# Side-chain changes in a minibinder against a Pseudomonas SH3 domain-containing protein

This site asks a binder to satisfy several kinds of chemistry at once. Tryptophan and tyrosine rings and a patch of aliphatic side chains offer nonpolar surface to cover, but they lie among charged residues that need either water or a polar partner. The target is an SH3 domain-containing protein from Pseudomonas aeruginosa.

Target sequence: MGGFFVSPASLRQAAFVTKDENRWSMLESKAGIRDPAGIACQESFPMMYLVIRAHRSEYPLPIAFDKGAPLSVGERYEGPEGWAGWYFCTTPGQQGGWVPEQLIERINADSGVARERYTARELEVEAGEEVEGLRRLNGWIWCRRKPEGDSGWVPEDHLAPR

The starting design is a 78-residue minibinder, with a long, proline-rich loop between its second and third helices.

Starting sequence: SREELMERASRIGNDALDQARRELEEEGIPLSAENMRERTAELLAEADVPEELARRPWPPGAPYREPYLRRKAEERQQ

All structures and outcomes here are computed, so each verdict on binding rests on an interface score and not on an experiment. Each variant is built on the best design so far, called the template, and is compared with it.

## Variant 1: P59H

Binder Pro59, in the long loop, rests against target Tyr77, Trp86 and Trp98, and its backbone hydrogen-bonds to Trp140. With histidine here, the design is far inferior by the score, and the template stays. No reliable pose emerges. A compact proline probably suits this aromatic cluster better than a larger, polar ring that also leaves the backbone freer.

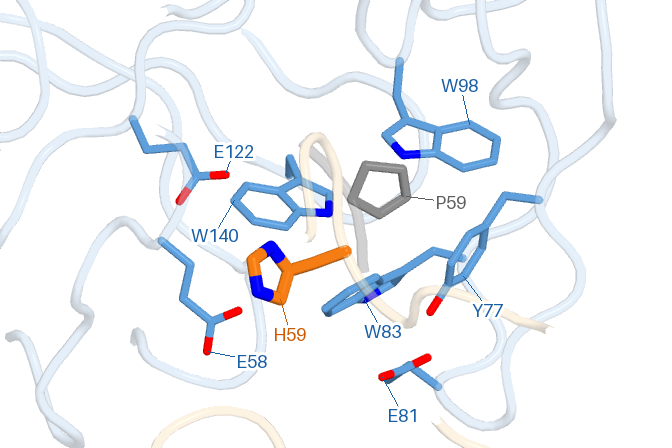
P59H near target Tyr77, Trp98 and Trp140, with the old side chain in gray, the new one in orange and target residues in blue. In every panel, a dashed line is a polar contact in that particular model; the description keeps to bonds found in a majority of the models.

## Variant 2: R2Y

Tyrosine replaces binder Arg2, which forms a salt bridge from helix 1 to target Glu156. The variant is inferior by the score and is set aside. Its placement on the target is uncertain, but losing a positive charge beside an acidic loop is a plausible cost.

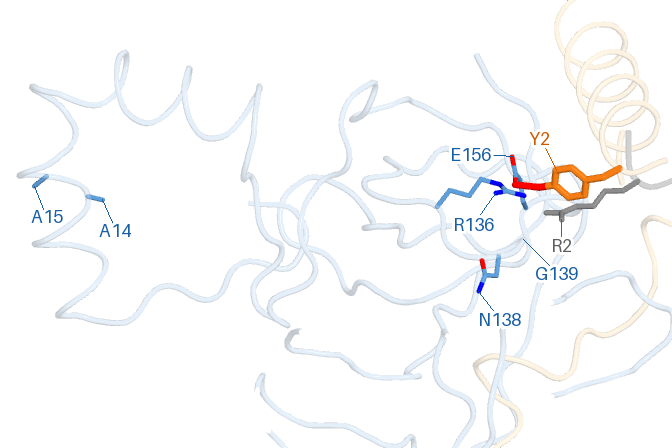
R2Y with target Arg136, Asn138 and Glu156.

## Variant 3: P63I

Binder Pro63, a loop residue lying against target Tyr59, becomes isoleucine. By the score this is far inferior, so proline stays. The complex cannot be modelled with confidence. Since isoleucine is also nonpolar, the missing feature may be proline's ring shape or its restraint on the backbone.

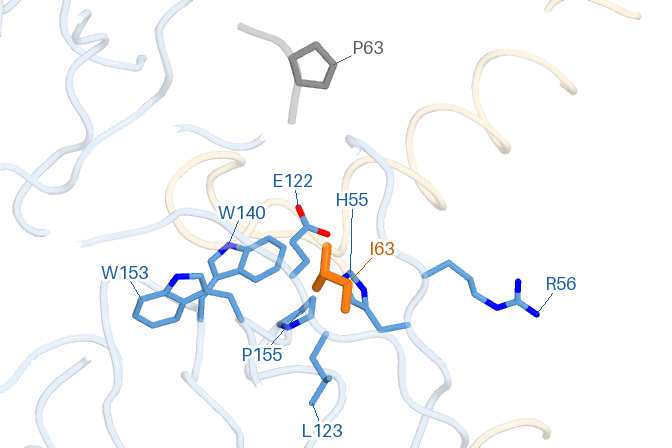
P63I overlaid on the template's pose, with target His55, Trp140 and Trp153.

## Variant 4: G13E and A54Q

Binder Gly13 in helix 1 only grazes target Leu50, Ile52 and Ala160, while binder Ala54 in the loop sits against target Arg53. Both become longer and polar. The pair proves far inferior by the score and is dropped, with no dependable pose to inspect. Glutamate may force charge and bulk against a nonpolar patch, though the glutamine could equally be responsible.

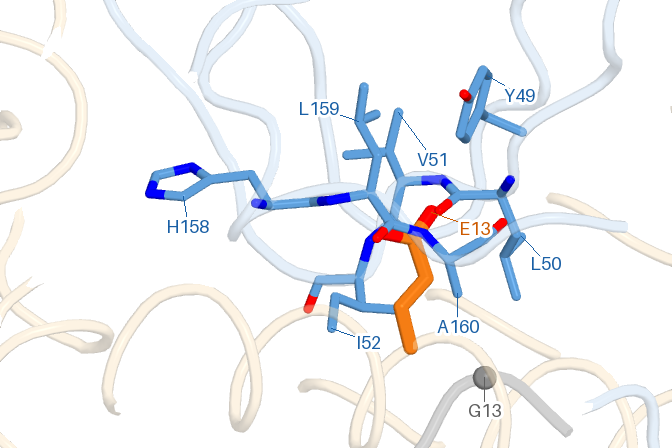
G13E overlaid on the template's pose, with target Leu50, Ile52 and Ala160.

## Variant 5: Y64F and Y68R

Two binder tyrosines change: loop residue Tyr64, which contacts target Gln95, and Tyr68 in helix 3, which lies against target Tyr77 and Trp98. The result is about level by the score, and the template is retained.

Phe64 meets target Tyr59 and makes a backbone hydrogen bond to Trp98, while Arg68 finds no lasting partner. Binder Pro57 loses its packing with target Trp140 and Pro155, and binder Pro59 loses its hydrogen bond to Trp140. Gains and losses may roughly cancel.

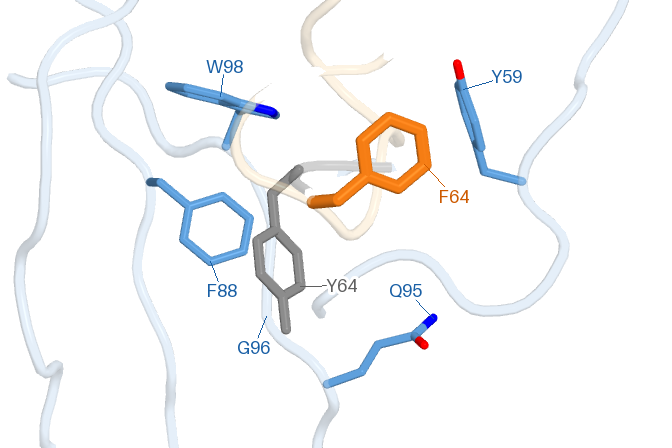
Y64F with target Tyr59, Gln95 and Trp98.

## Variant 6: Y64S

Binder Tyr64, still against target Gln95, now changes alone to serine. This variant is superior by the score and becomes the template.

Ser64 only brushes target Phe88 and Trp98, and binder Pro59 loses contact with target Tyr77, so the contacts do not explain the gain. A small polar residue may let the loop settle more easily than an aromatic ring does.

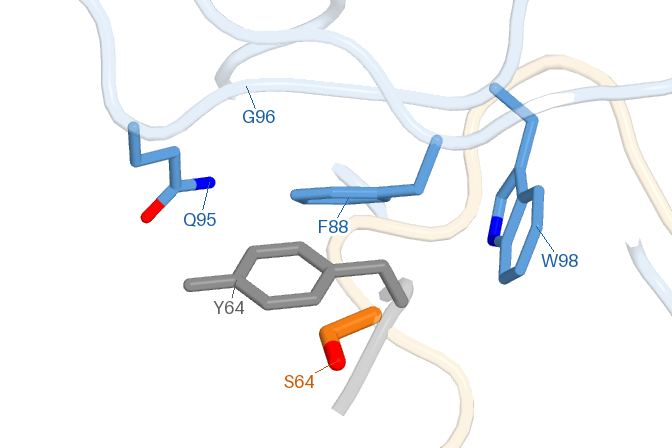
Y64S with target Phe88, Gln95 and Trp98.

## Variant 7: A33R and V49L

Binder Ala33 in helix 2 has no stable contact with the target, and binder Val49 in the loop scarcely reaches target Ile52 and Arg53. Changing them to arginine and leucine gives a design far superior by the score, and both changes are carried forward.

Leu49 now packs against Ile52 and Arg53, while Arg33 just skims target Lys146 and Pro147. Elsewhere, binder Arg2 gains a salt bridge to target Asp157 and leaves the like-charged target Arg136. Binder Asn14 hydrogen-bonds to the backbone of target Pro161 and binder Arg37 meets target Gly128, although binder Ile12 loses Ile52. Leucine's reach may help seat the helices, but this pair cannot apportion the credit.

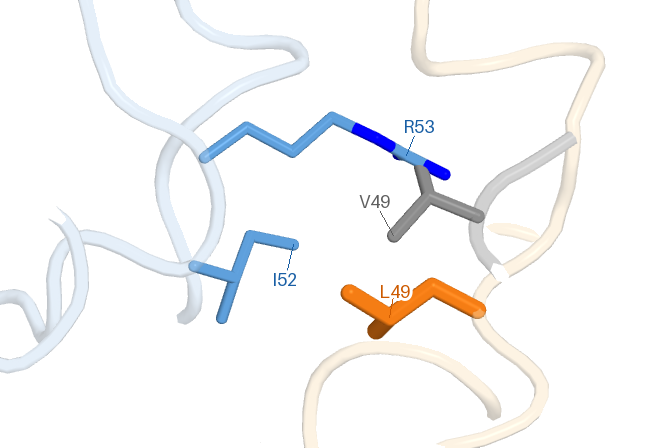
V49L with target Ile52 and Arg53.

## Variant 8: P60H and A62P

In the binder loop, Pro60 nestles among target Trp86, Ala120, Trp140 and Trp153, and Ala62 touches target Tyr59. Histidine at 60 with proline at 62 is inferior by the score, so neither is kept.

The binder shifts. His60 packs against target Glu58 and hydrogen-bonds to it, while Pro62 takes up Trp86 and Trp140. Binder Leu49 loses target Ile52, and hydrogen bonds from binder Asn14 and Pro50 disappear. The tryptophans seem to attract whichever proline is available, at a cost to the fit elsewhere.

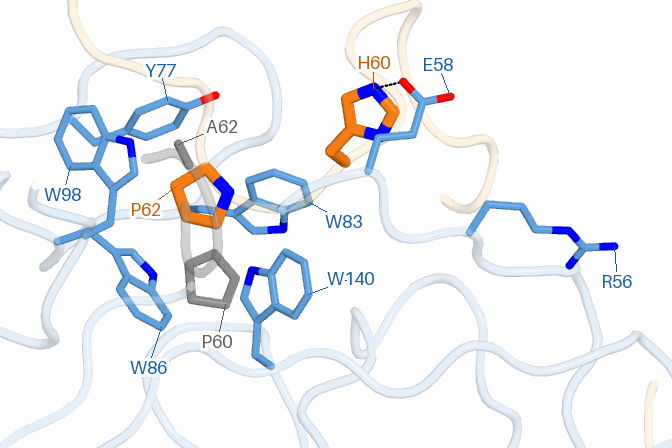
P60H and A62P, with the template overlaid on the variant's pose, near target Glu58, Trp86 and Trp140.

## Variant 9: L49I

Binder Leu49, packed against target Ile52 and Arg53, is exchanged for its isomer. The score rates isoleucine far inferior, and leucine remains.

Ile49 makes only glancing contact with Ile52. Binder Arg2 gives up target Asp157 and returns beside target Arg136, and binder Asn14 loses its hydrogen bond. Arg33 is still present, so position 49 matters in its own right. Isoleucine and valine both branch next to the backbone, which suggests that leucine's more distant branch is what fits.

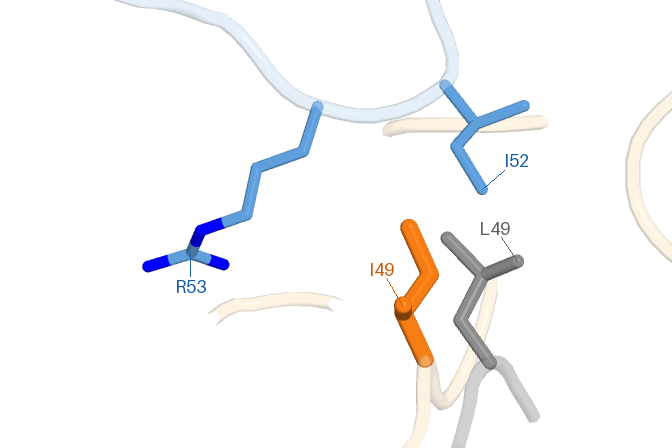
L49I with target Ile52 and Arg53.

## Variant 10: R56I and R65L

Binder Arg56 in the loop forms a salt bridge with target Glu58 and hydrogen-bonds to the backbone of the target's own Arg56. Binder Arg65 in helix 3 pairs with target Glu75 and leans on Trp98. Making both aliphatic is far inferior by the score, and the template stands. No trustworthy pose results. Leaving the glutamates without partners is a likely cause, though the changes cannot be judged separately.

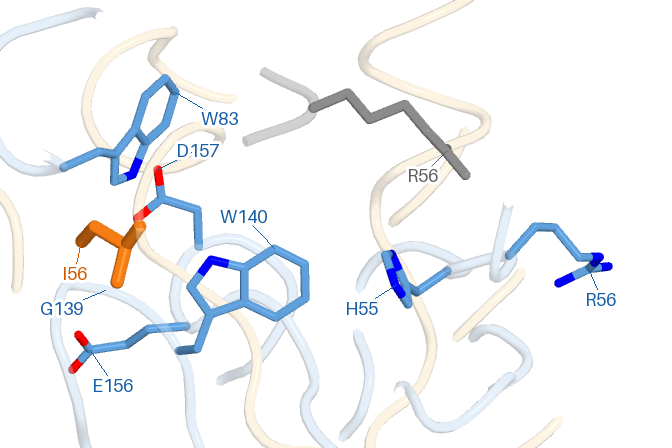
R56I overlaid on the template's pose, with target His55, Arg56 and Asp157.

## Variant 11: W58V

Valine replaces binder Trp58, a loop residue lying against target Tyr77. The two designs are comparable by the score, and the template keeps tryptophan. Val58 still reaches Tyr77, so this contact apparently does not need the large indole ring.

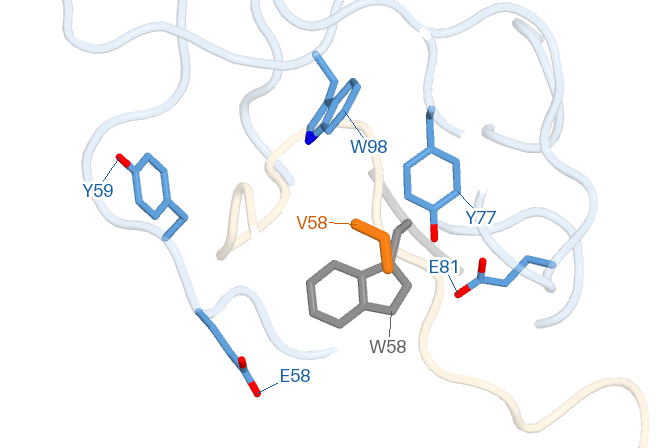
W58V with target Tyr59, Tyr77 and Trp98.

## Variant 12: P57T

Binder Pro57 fits against target Trp83, Trp140 and Pro155. Threonine at this loop position is far inferior by the score and is discarded. The prediction settles on no clear pose. Threonine probably loosens the loop while bringing a hydroxyl to a largely nonpolar surface.

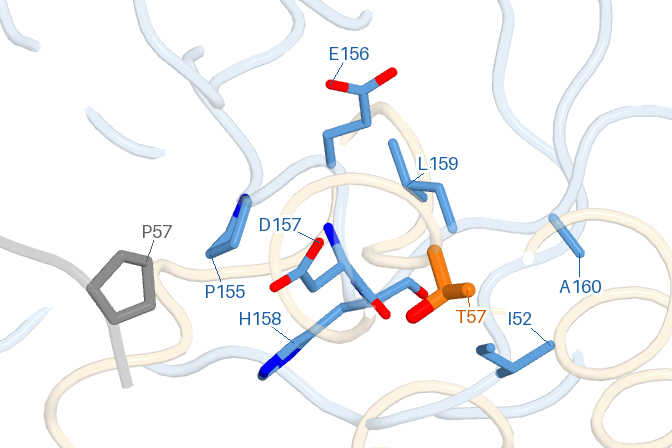
P57T overlaid on the template's pose, with target Pro155, Glu156 and Asp157.

## Variant 13: R37Y and T40V

On binder helix 2, Arg37 lies along target Gly128 and Glu129, and Thr40 touches target Leu50 and Gly128. With tyrosine and valine in their places, the variant is far inferior by the score and goes no further. Its pose is too uncertain to read. This partly acidic edge may prefer polar partners, but either change could account for the loss.

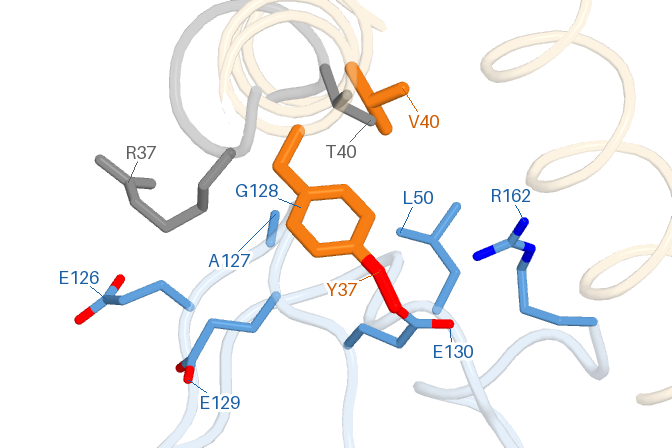
R37Y and T40V with target Leu50, Gly128 and Glu129.

## Variant 14: Y68W

Binder Tyr68 in helix 3 contacts target Tyr77 and Glu78 and hydrogen-bonds to the Glu78 backbone. Tryptophan leaves the score essentially unchanged and is not adopted.

Trp68 holds no steady contact. Binder Leu53 gains a backbone hydrogen bond to target Arg53, while those from binder Asn14 and Pro50 are lost. Together with variant 5, this suggests that the contacts at position 68 add little to predicted binding.

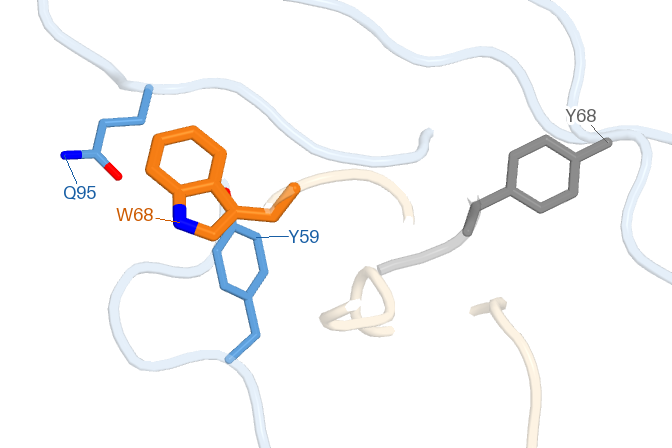
Y68W, with the template overlaid on the variant's pose, near target Tyr59 and Gln95.

## Variant 15: N14Y

Binder Asn14 in helix 1, which hydrogen-bonds to the backbone of target Pro161, becomes tyrosine. By the score the result is roughly a tie, so asparagine stays.

Tyr14 hydrogen-bonds to the backbones of target Leu50 and Ala160, and packs against both as well as Pro161 and Arg162. Binder Ala54 gains a backbone hydrogen bond to target His158. However, binder Leu17 loses target Arg162 and binder Thr40 loses target Leu50, so the ring may mostly take over surface that was already covered.

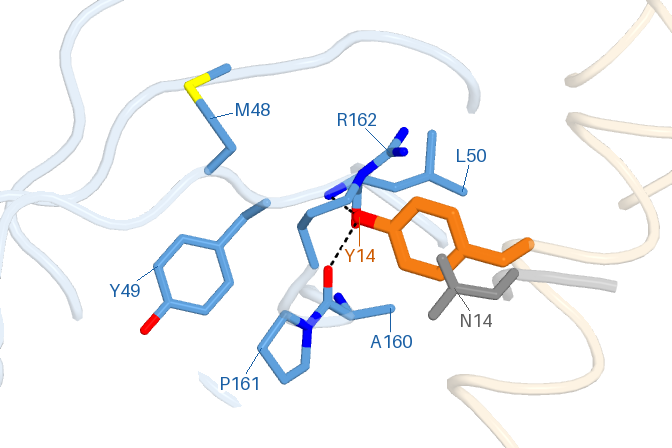
N14Y with target Leu50, Ala160, Pro161 and Arg162.

## Variant 16: P60Y and R65N

Tyrosine replaces binder Pro60, seated among target Trp86, Ala120, Trp140 and Trp153, and asparagine replaces binder Arg65, the partner of target Glu75 and Trp98. The combination is far inferior by the score and is not kept.

In a shifted pose, Tyr60 has no lasting contact and Asn65 only grazes target Glu58 and Tyr59. Binder Ala62 and Ser64 pick up target Trp140 and Tyr59, respectively, but the binder loses its Arg2 salt bridge, its Asn14 hydrogen bond and the packing of Leu49 on target Ile52. Removing the proline and the charge pair could each contribute.

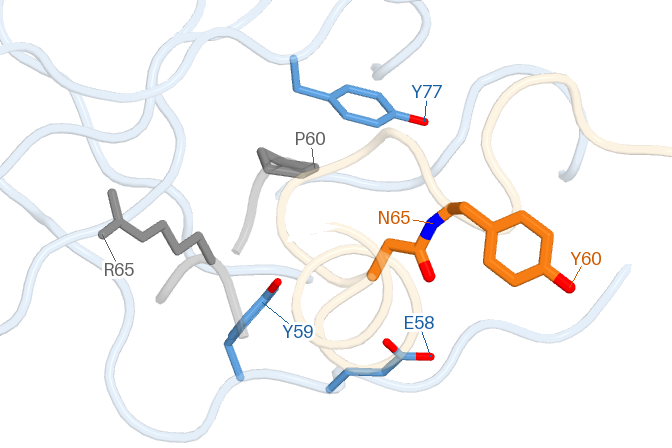
P60Y and R65N, with the template overlaid on the variant's pose, near target Glu58, Tyr59 and Tyr77.

## The resulting design

Variant 7 is the best of the series. It carries A33R, V49L and Y64S, is far superior to the start by the score, and has a confidently predicted interface.

Final sequence: SREELMERASRIGNDALDQARRELEEEGIPLSRENMRERTAELLAEADLPEELARRPWPPGAPSREPYLRRKAEERQQ

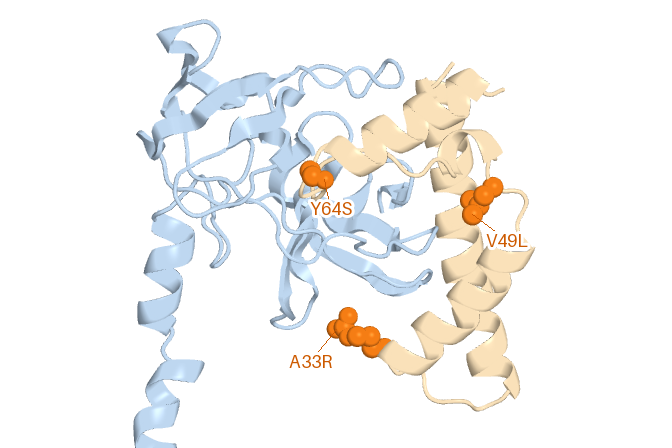
The whole final complex, with the target in pale blue, the binder in pale orange and the side chains that differ from the start as orange spheres.

## What this target wants from a binder

The predictions favor a proline-rich loop laid across the target's aromatic residues. Binder Pro57, Pro59 and Pro60 meet the tryptophans, and binder Pro63 meets target Tyr59. Every variant that removes one of these prolines is inferior, although Pro60 is only changed alongside another residue. At binder position 49 they favor leucine against target Ile52 and Arg53, where β-branched side chains make only slight contact.

Around this core, the models favor arginines facing acidic residues: binder Arg2 with target Asp157, binder Arg56 with target Glu58, and binder Arg65 with target Glu75. Only Arg2 is tested alone. Paired changes also argue, less firmly, for keeping binder Gly13 and Ala54 small and for retaining Arg37 and Thr40.

Serine is preferred to tyrosine at binder position 64, while positions 14, 58 and 68 tolerate the replacements tried, and extra contacts alone do not ensure better predicted binding. The changes to avoid are those that replace the interface prolines, move the branch at position 49 toward the backbone, or strip positive charge from beside the target's carboxylates.